Nanobody variants against a phage tail tape measure protein

The target, a phage tail tape measure protein from Actinomyces (possibly one domain of it): MSQLQQLKQQINGLGQAARRTGQELAQFDSAFAQQSAQVQATIGGSAQSKDRVMTASIQEAKTKVHAAVEALARLSQTANQYAASL

The starting nanobody, numbered sequentially along its chain like the target: DVQLQESGGGLVQAGGSLRLSCAASGSVSDFFYMGWWRQAPGKEREFVARIFIGGGTDLADSVKGRFTISIDSAENTLALQMNRLKPEDTAVYYCFATDSDEYWGQGTQVTVSS

Structure prediction before any mutation:
Amino acid sequence: MSQLQQLKQQINGLGQAARRTGQELAQFDSAFAQQSAQVQATIGGSAQSKDRVMTASIQEAKTKVHAAVEALARLSQTANQYAASL
Amino acid sequence: DVQLQESGGGLVQAGGSLRLSCAASGSVSDFFYMGWWRQAPGKEREFVARIFIGGGTDLADSVKGRFTISIDSAENTLALQMNRLKPEDTAVYYCFATDSDEYWGQGTQVTVSS
Repeated sequence: MSQLQQLKQQINGLGQAARRTGQELAQFDSAFAQQSAQVQATIGGSAQSKDRVMTASIQEAKTKVHAAVEALARLSQTANQYAASL
Repeated sequence: DVQLQESGGGLVQAGGSLRLSCAASGSVSDFFYMGWWRQAPGKEREFVARIFIGGGTDLADSVKGRFTISIDSAENTLALQMNRLKPEDTAVYYCFATDSDEYWGQGTQVTVSS
């Protein structure tokens, strides 16, 4: 295998790792939904701010995970474009 | 090679509803996320909604509470349910999907009359 072909394989490997990581992160959406539902079932409509504070924290976590998935998608795209250019 | 085909656009009165569909030739489970963007005449393309492989969704502030995005894995389609439509929603709506590449549909026209 040529040094160029080895480089192409390594770049493609980085893109594939980004894809796997992004897919694993995206699966946490179901856990966030479950946690939000449990907050409402447990303390919904009780103490003035506690359910809203906990729900806001879960939403913040969801937002950050979505941003990470988007960044990993761009890494995968960049790797694909670079490997194709060699 | 992935192809995306939109359907369901048309003319509707303000306050009405439309459902857009996007058929994908590849498996919808292979994408990081899929979504909808729209472009009104003379304006830049803007984000409307997206859905991630895990089922989580993001919606633009201008459509929250009115639009719902979903995936039907059995039919391998992406859907956008649009309720309480406004003239400002008039645009060409594009289906989008991304994996290691970006894929765009050809667009479907939505026209909301007052």

All structures and binding effects described here were predicted by computer, and none was measured.

1. The first variant combined p.Asp30Glu in the nanobody's CDR1 with p.Gly54Asn in CDR2, and it was inferior to the starting design by the score. Asp30 had made a backbone hydrogen bond to target Arg19, while Gly54 had grazed target Ala26, Gln27 and Asp29. The variant could not be placed reliably, so neither replacement could be singled out.

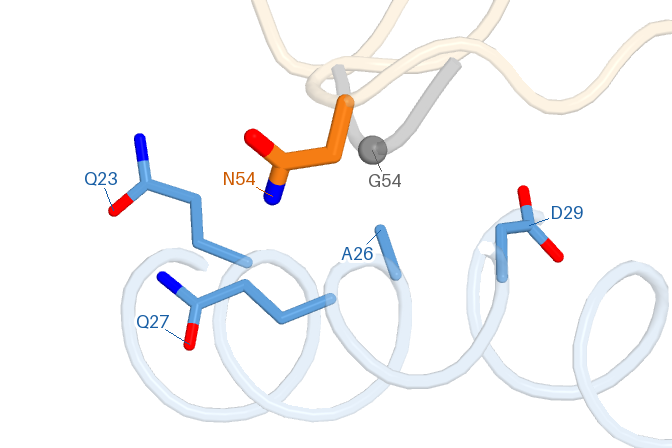
The p.Gly54Asn site beside target Gln23, Ala26, Gln27 and Asp29, with the old side chain in gray, the new one in orange and target residues in blue. In every panel, a dashed line is a polar contact in that particular model; the description keeps to bonds found in a majority of the models.

2. With p.Asp101Arg in CDR3, the modelled interface improved. Asp101 had hydrogen-bonded to target Asn80, whereas the arginine only brushed target Gln77 and Asn80. Losing a hydrogen bond does not explain a gain, so the cause remained unclear. This variant became the running best.

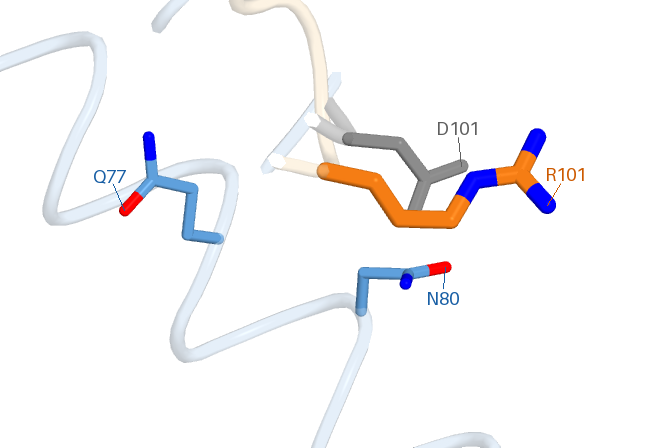
The p.Asp101Arg replacement near target Gln77 and Asn80.

3. Together, p.Phe32Leu in CDR1 and p.Ser100Thr in CDR3 were predicted to stabilize the complex. Phe32 had lain against target Ala18, Arg19, Val69, Leu72, Ala73 and Ser76. The smaller leucine kept Arg19 and Ala73 and reached target Gly22 and Gln23. Position 100 gave up its packing and backbone hydrogen bond with target Asn80 to rest against Arg19, while nanobody Asp30 lost a salt bridge to that arginine. Leucine may fit this helical surface more comfortably, but the credit could not be divided. Both replacements were carried forward.

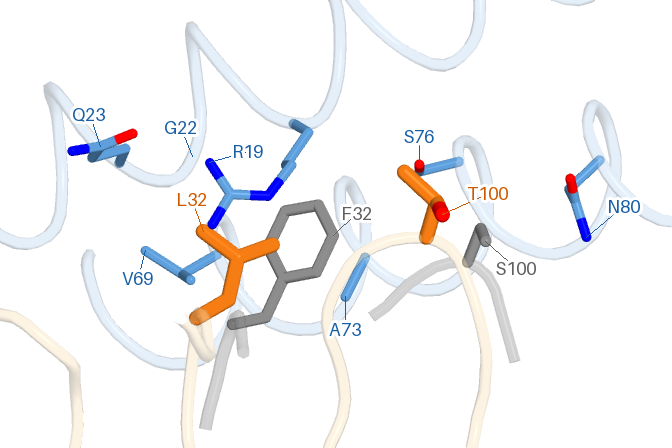
The p.Phe32Leu and p.Ser100Thr replacements with target Arg19, Gly22, Gln23, Val69, Ala73, Ser76 and Asn80.

4. Next came p.Leu32Trp in CDR1 and p.Arg50Phe in CDR2, and the modelled interface deteriorated sharply. No dependable binding pose emerged. Phenylalanine could not reproduce the salt bridge from Arg50 to target Glu70, and tryptophan may have been too bulky for leucine's place by target Gly22 and Ala73. The running best stood.

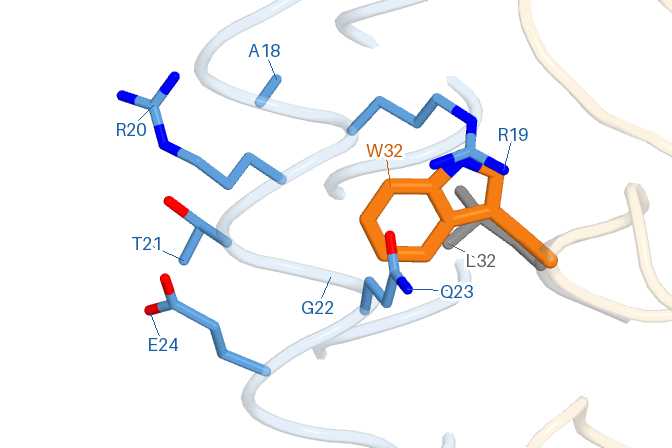
The p.Leu32Trp replacement laid onto the earlier design's pose, beside target residues Ala18 through Glu24.

5. The CDR3 pair p.Thr98Val and p.Glu102Asp was superior by the score. Valine gave up threonine's hydrogen bond to target Gln77 and made only glancing contact there and with target Ala73 and Arg74. Glu102 had simply leaned on Gln77, but the shorter Asp102 hydrogen-bonded to it and formed a salt bridge with Arg74. A better-placed carboxylate is a plausible explanation, although the replacements were not tested separately. Both joined the running best.

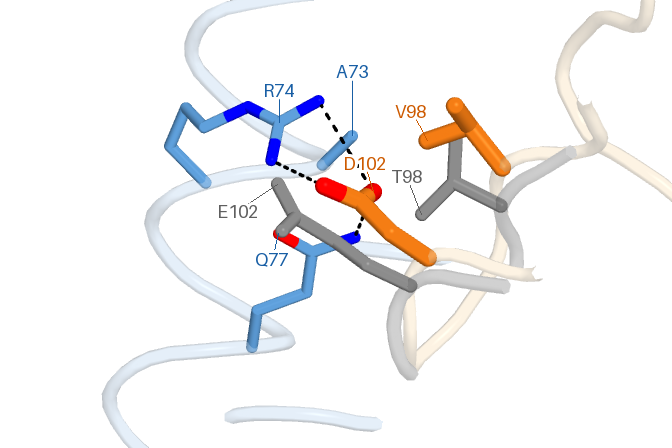
The p.Thr98Val and p.Glu102Asp replacements beside target Ala73, Arg74 and Gln77.

6. Combining p.Asp58Thr in CDR2 with p.Asp99Val in CDR3 was predicted to destabilize the complex greatly. Asp58 had packed against and hydrogen-bonded to target His66. Asp99 had made both packing and a salt bridge with target Arg19, plus a backbone hydrogen bond to target Gln77. The variant's position was uncertain, but losing either well-matched carboxylate could have been costly. Neither replacement was kept.

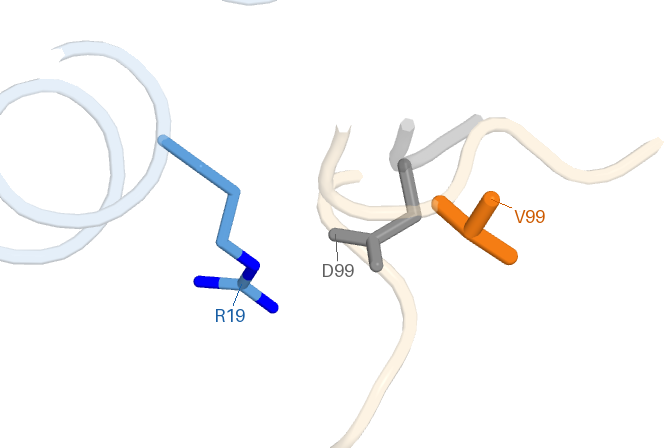
The p.Asp99Val replacement laid onto the earlier design's pose, next to target Arg19.

7. A variant with p.Ile53Leu and p.Gly56Thr, both in CDR2, was far inferior by the score. Leucine met target Gln23 just as isoleucine had. Gly56 had made a backbone hydrogen bond to target Asp29, whereas threonine packed against Asp29 and hydrogen-bonded to both it and target His66. Despite these additions, the salt bridge between nanobody Asp99 and target Arg19 disappeared. A side chain at position 56 may have shifted the whole nanobody. The pair was dropped.

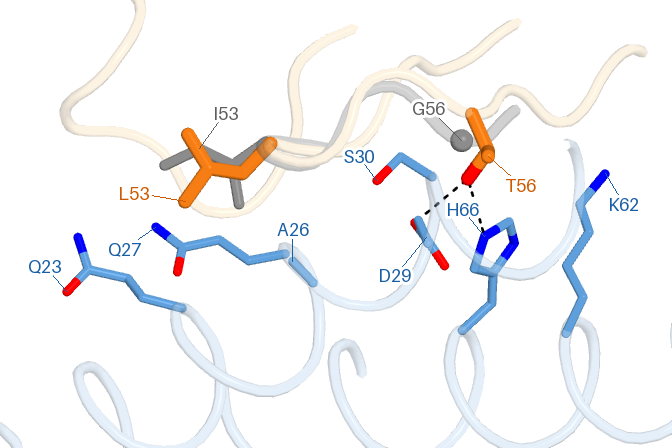
The p.Gly56Thr and p.Ile53Leu replacements with target Gln23, Ala26, Gln27, Asp29, Ser30, Lys62 and His66.

8. When p.Asp99Gly and p.Asp102Asn were introduced in CDR3, the modelled interface deteriorated. Both positions kept their hydrogen bonds to target Gln77, but their salt bridges to target Arg19 and Arg74, respectively, were gone. So were the packing of position 99 against Arg19 and the backbone hydrogen bond from nanobody Asp30. Hydrogen bonding apparently could not stand in for charge pairing here, and the running best kept both aspartates.

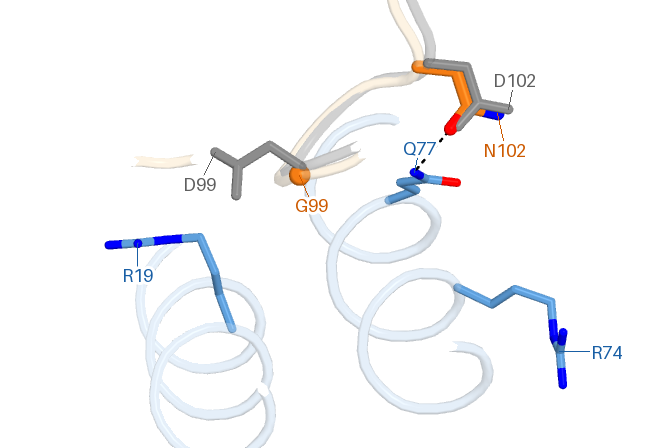
The p.Asp99Gly and p.Asp102Asn replacements with target Arg19, Arg74 and Gln77.

9. In CDR2, p.Arg50Asn with p.Phe52Thr was predicted to be strongly destabilizing and was not retained. Arg50 had paired with target Glu70, and the ring of Phe52 had covered target His66 and Val69. The model found no convincing arrangement for the variant. Short, neutral side chains probably supplied neither the charge nor the nonpolar surface that suited this stretch of helix.

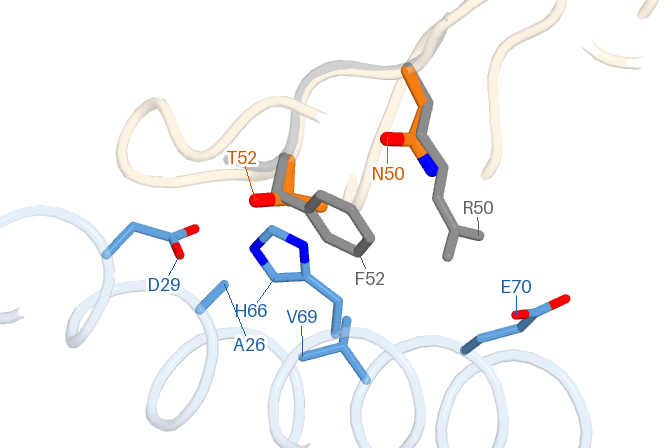
The p.Phe52Thr and p.Arg50Asn replacements laid onto the earlier design's pose, with target Ala26, Asp29, His66, Val69 and Glu70.

10. The CDR1 replacements p.Phe31Gly and p.Tyr33Pro left the variant far below the running best by the score, with no trustworthy pose. Phe31 had hardly reached target Arg19, while Tyr33 had rested against target Glu70. Beyond removing aromatic rings, a flexible glycine and a rigid proline may have reshaped the loop that presents nanobody Leu32.

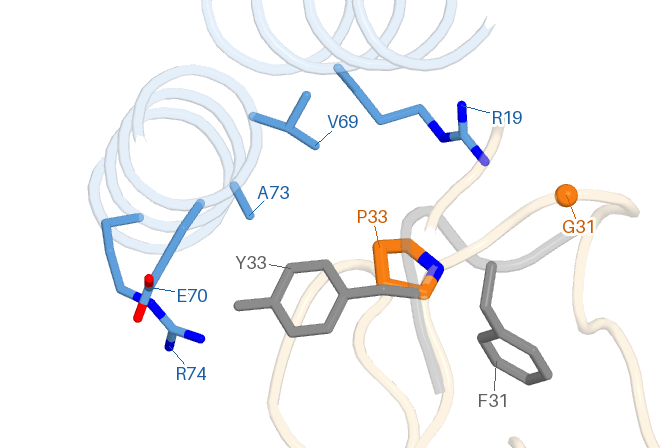
The p.Tyr33Pro and p.Phe31Gly replacements laid onto the earlier design's pose, with target Arg19, Val69, Glu70, Ala73 and Arg74.

11. On its own, p.Gly56Val in CDR2 made the modelled interface deteriorate severely. Glycine's backbone had hydrogen-bonded to target Asp29, and the valine variant had no well-defined pose. Valine and the threonine of variant 7 both branch close to the backbone, suggesting that this spot lacks room for such a shape or needs glycine's conformational freedom. Gly56 stayed.

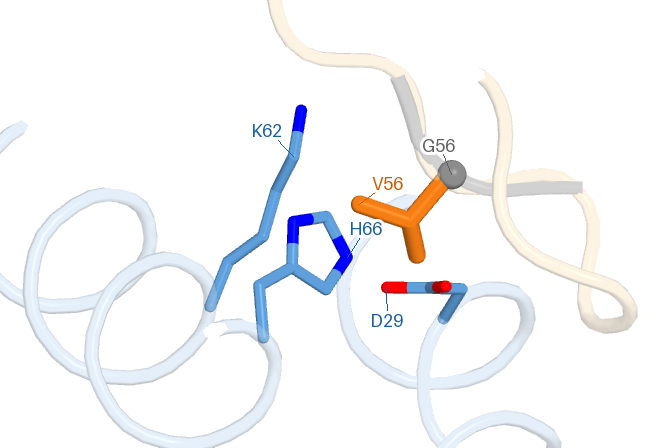
The p.Gly56Val replacement laid onto the earlier design's pose, near target Asp29, Lys62 and His66.

12. The same loop then received p.Gly54Pro and p.Thr57Arg, which were predicted to destabilize the complex markedly. Gly54 had skimmed target Ala26, Gln27 and Asp29, and Thr57 had made a backbone hydrogen bond to target Lys62. The new contacts could not be determined. Proline may have strained the loop, or arginine may have been repelled by the lysine. The running best was unchanged.

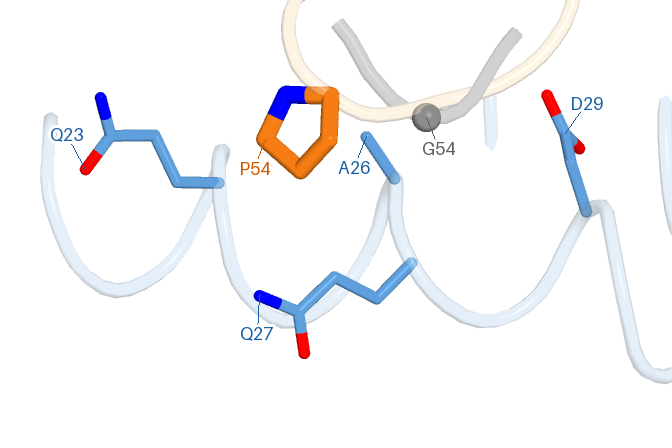
The p.Gly54Pro site beside target Gln23, Ala26, Gln27 and Asp29.

13. Pairing p.Asp58Ser in CDR2 with p.Arg101Gln in CDR3 gave a variant that was much inferior by the score and could not be positioned with confidence. Arg101 had only been at the fringe of target Gln77 and Asn80, whereas Asp58 had both packed and hydrogen-bonded with target His66. That made position 58 the likelier cause, in keeping with variant 6, though it was never changed alone. Both replacements were discarded.

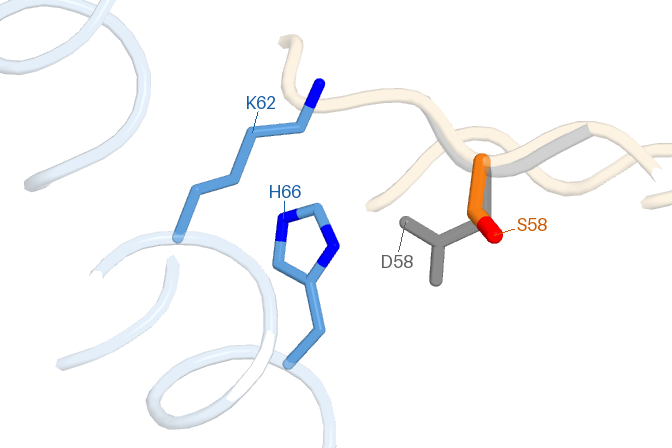
The p.Asp58Ser replacement laid onto the earlier design's pose, beside target Lys62 and His66.

14. Restoring the original CDR3 residue with p.Arg101Asp left the modelled interface about as good as before. Aspartate made a backbone hydrogen bond to target Gln77 in place of arginine's faint contacts with target Gln77 and Asn80. Opposite charges now served similarly, so the advantage seen in variant 2 may have depended on neighbors that had since changed. Arg101 remained in the running best.

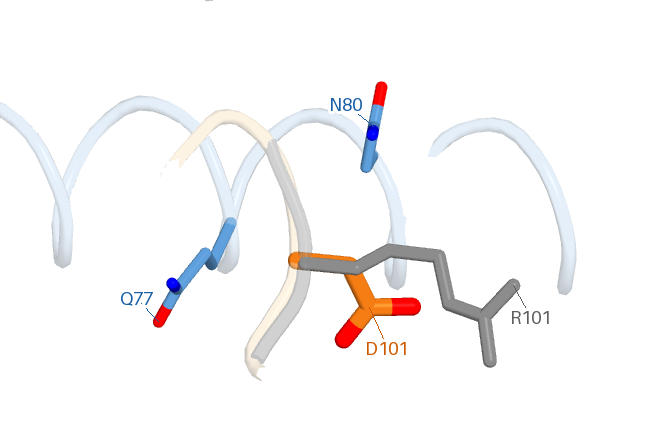
The p.Arg101Asp replacement near target Gln77 and Asn80.

15. With p.Leu32Tyr in CDR1 and p.Asp99Ser in CDR3, the modelled interface deteriorated greatly. Tyrosine kept target Arg19 and Ala73 and gained Val69, but lost leucine's contacts with target Gly22 and Gln23. Serine preserved the backbone hydrogen bond to target Gln77 while giving up both packing and the salt bridge with Arg19. Either a bulky ring or the missing charge could have been responsible, and neither replacement went forward.

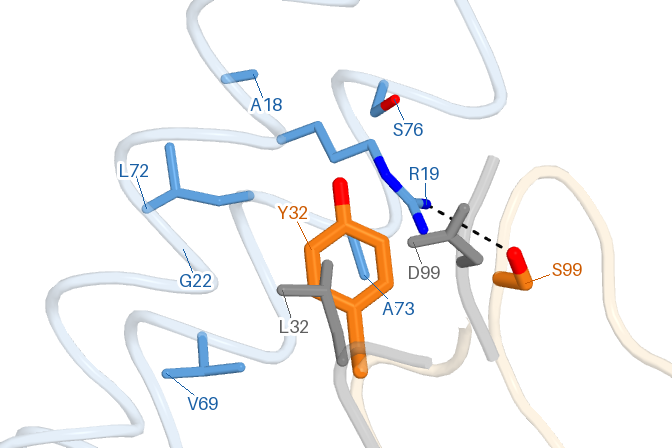
The p.Leu32Tyr and p.Asp99Ser replacements with target Ala18, Arg19, Gly22, Val69, Leu72, Ala73 and Ser76.

16. The variant carrying p.Asp30Tyr and p.Leu32Ile in CDR1 was inferior by the score and was set aside. Tyr30 kept the backbone hydrogen bond to target Arg19, a kind of contact that need not depend on the side chain. Isoleucine held on to Arg19 but no longer reached target Gly22, Gln23 or Ala73. Since it is the same size as leucine, its branching may have been the problem, although the loss of charge at position 30 could also have contributed.

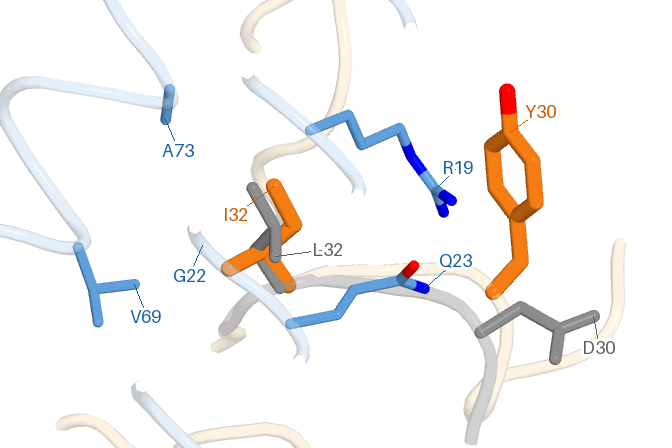
The p.Leu32Ile and p.Asp30Tyr replacements with target Arg19, Gly22, Gln23, Val69 and Ala73.

17. A large destabilization was predicted for p.Tyr33Pro in CDR1 combined with p.Ile53Met in CDR2. Tyr33 had lain against target Glu70 and Ile53 against target Gln23, and the variant yielded no credible pose. The proline, shared with variant 10, was the natural suspect, but methionine could not be cleared. The running best stood.

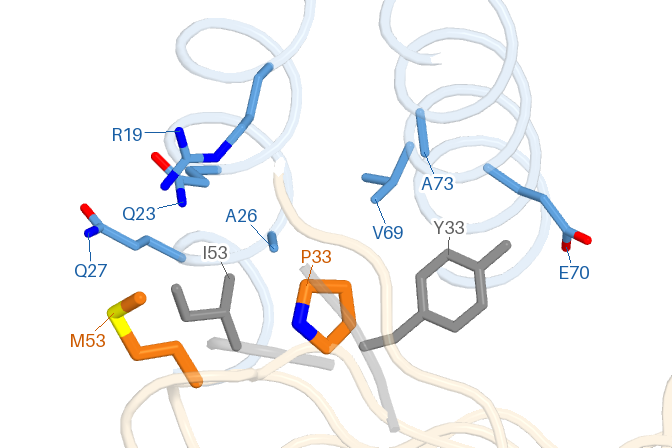
The p.Tyr33Pro and p.Ile53Met replacements with target Arg19, Gln23, Ala26, Gln27, Val69, Glu70 and Ala73.

The best design overall was variant 5, carrying p.Phe32Leu, p.Thr98Val, p.Ser100Thr, p.Asp101Arg and p.Glu102Asp. It was far superior to the starting nanobody by the score, though its interface was predicted with only moderate confidence.

Its sequence: DVQLQESGGGLVQAGGSLRLSCAASGSVSDFLYMGWWRQAPGKEREFVARIFIGGGTDLADSVKGRFTISIDSAENTLALQMNRLKPEDTAVYYCFAVDTRDYWGQGTQVTVSS

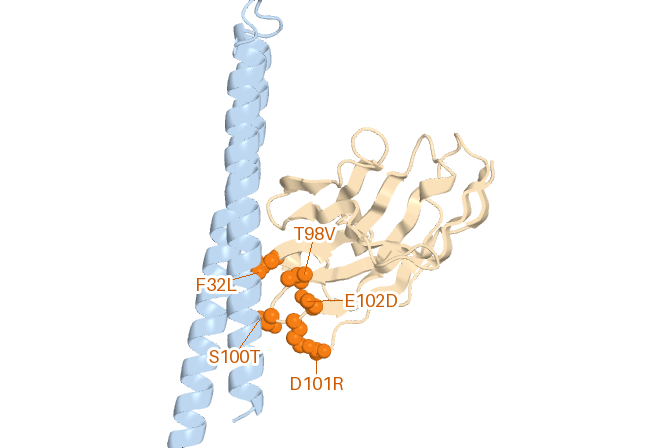
The whole final complex, with the target in pale blue, the nanobody in pale orange and the side chains that differ from the start as orange spheres.

Against this target, the predictions favored complementary charges around compact nonpolar packing. In the nanobody, that meant Asp99 and Asp102 facing target Arg19 and Arg74, with both also hydrogen-bonding to target Gln77. Nanobody Arg50 paired with target Glu70, and Asp58 with target His66. For packing, the predictions favored leucine at nanobody position 32, against target Arg19, Gly22, Gln23 and Ala73. Aromatic Tyr33 and Phe52 covered target Glu70, His66 and Val69, while Ile53 met target Gln23. Backbone hydrogen bonds from nanobody positions 30, 56 and 57 to target Arg19, Asp29 and Lys62 completed the interface, and position 101 accepted either charge in the final setting.

The clearest thing to avoid was a branched side chain in place of nanobody Gly56. The predictions also disfavored variants that neutralized the charged anchors, put a large aromatic ring or isoleucine at position 32, replaced Gly54, or introduced proline at position 33. Those lessons came from paired replacements, so they are less certain for any single position.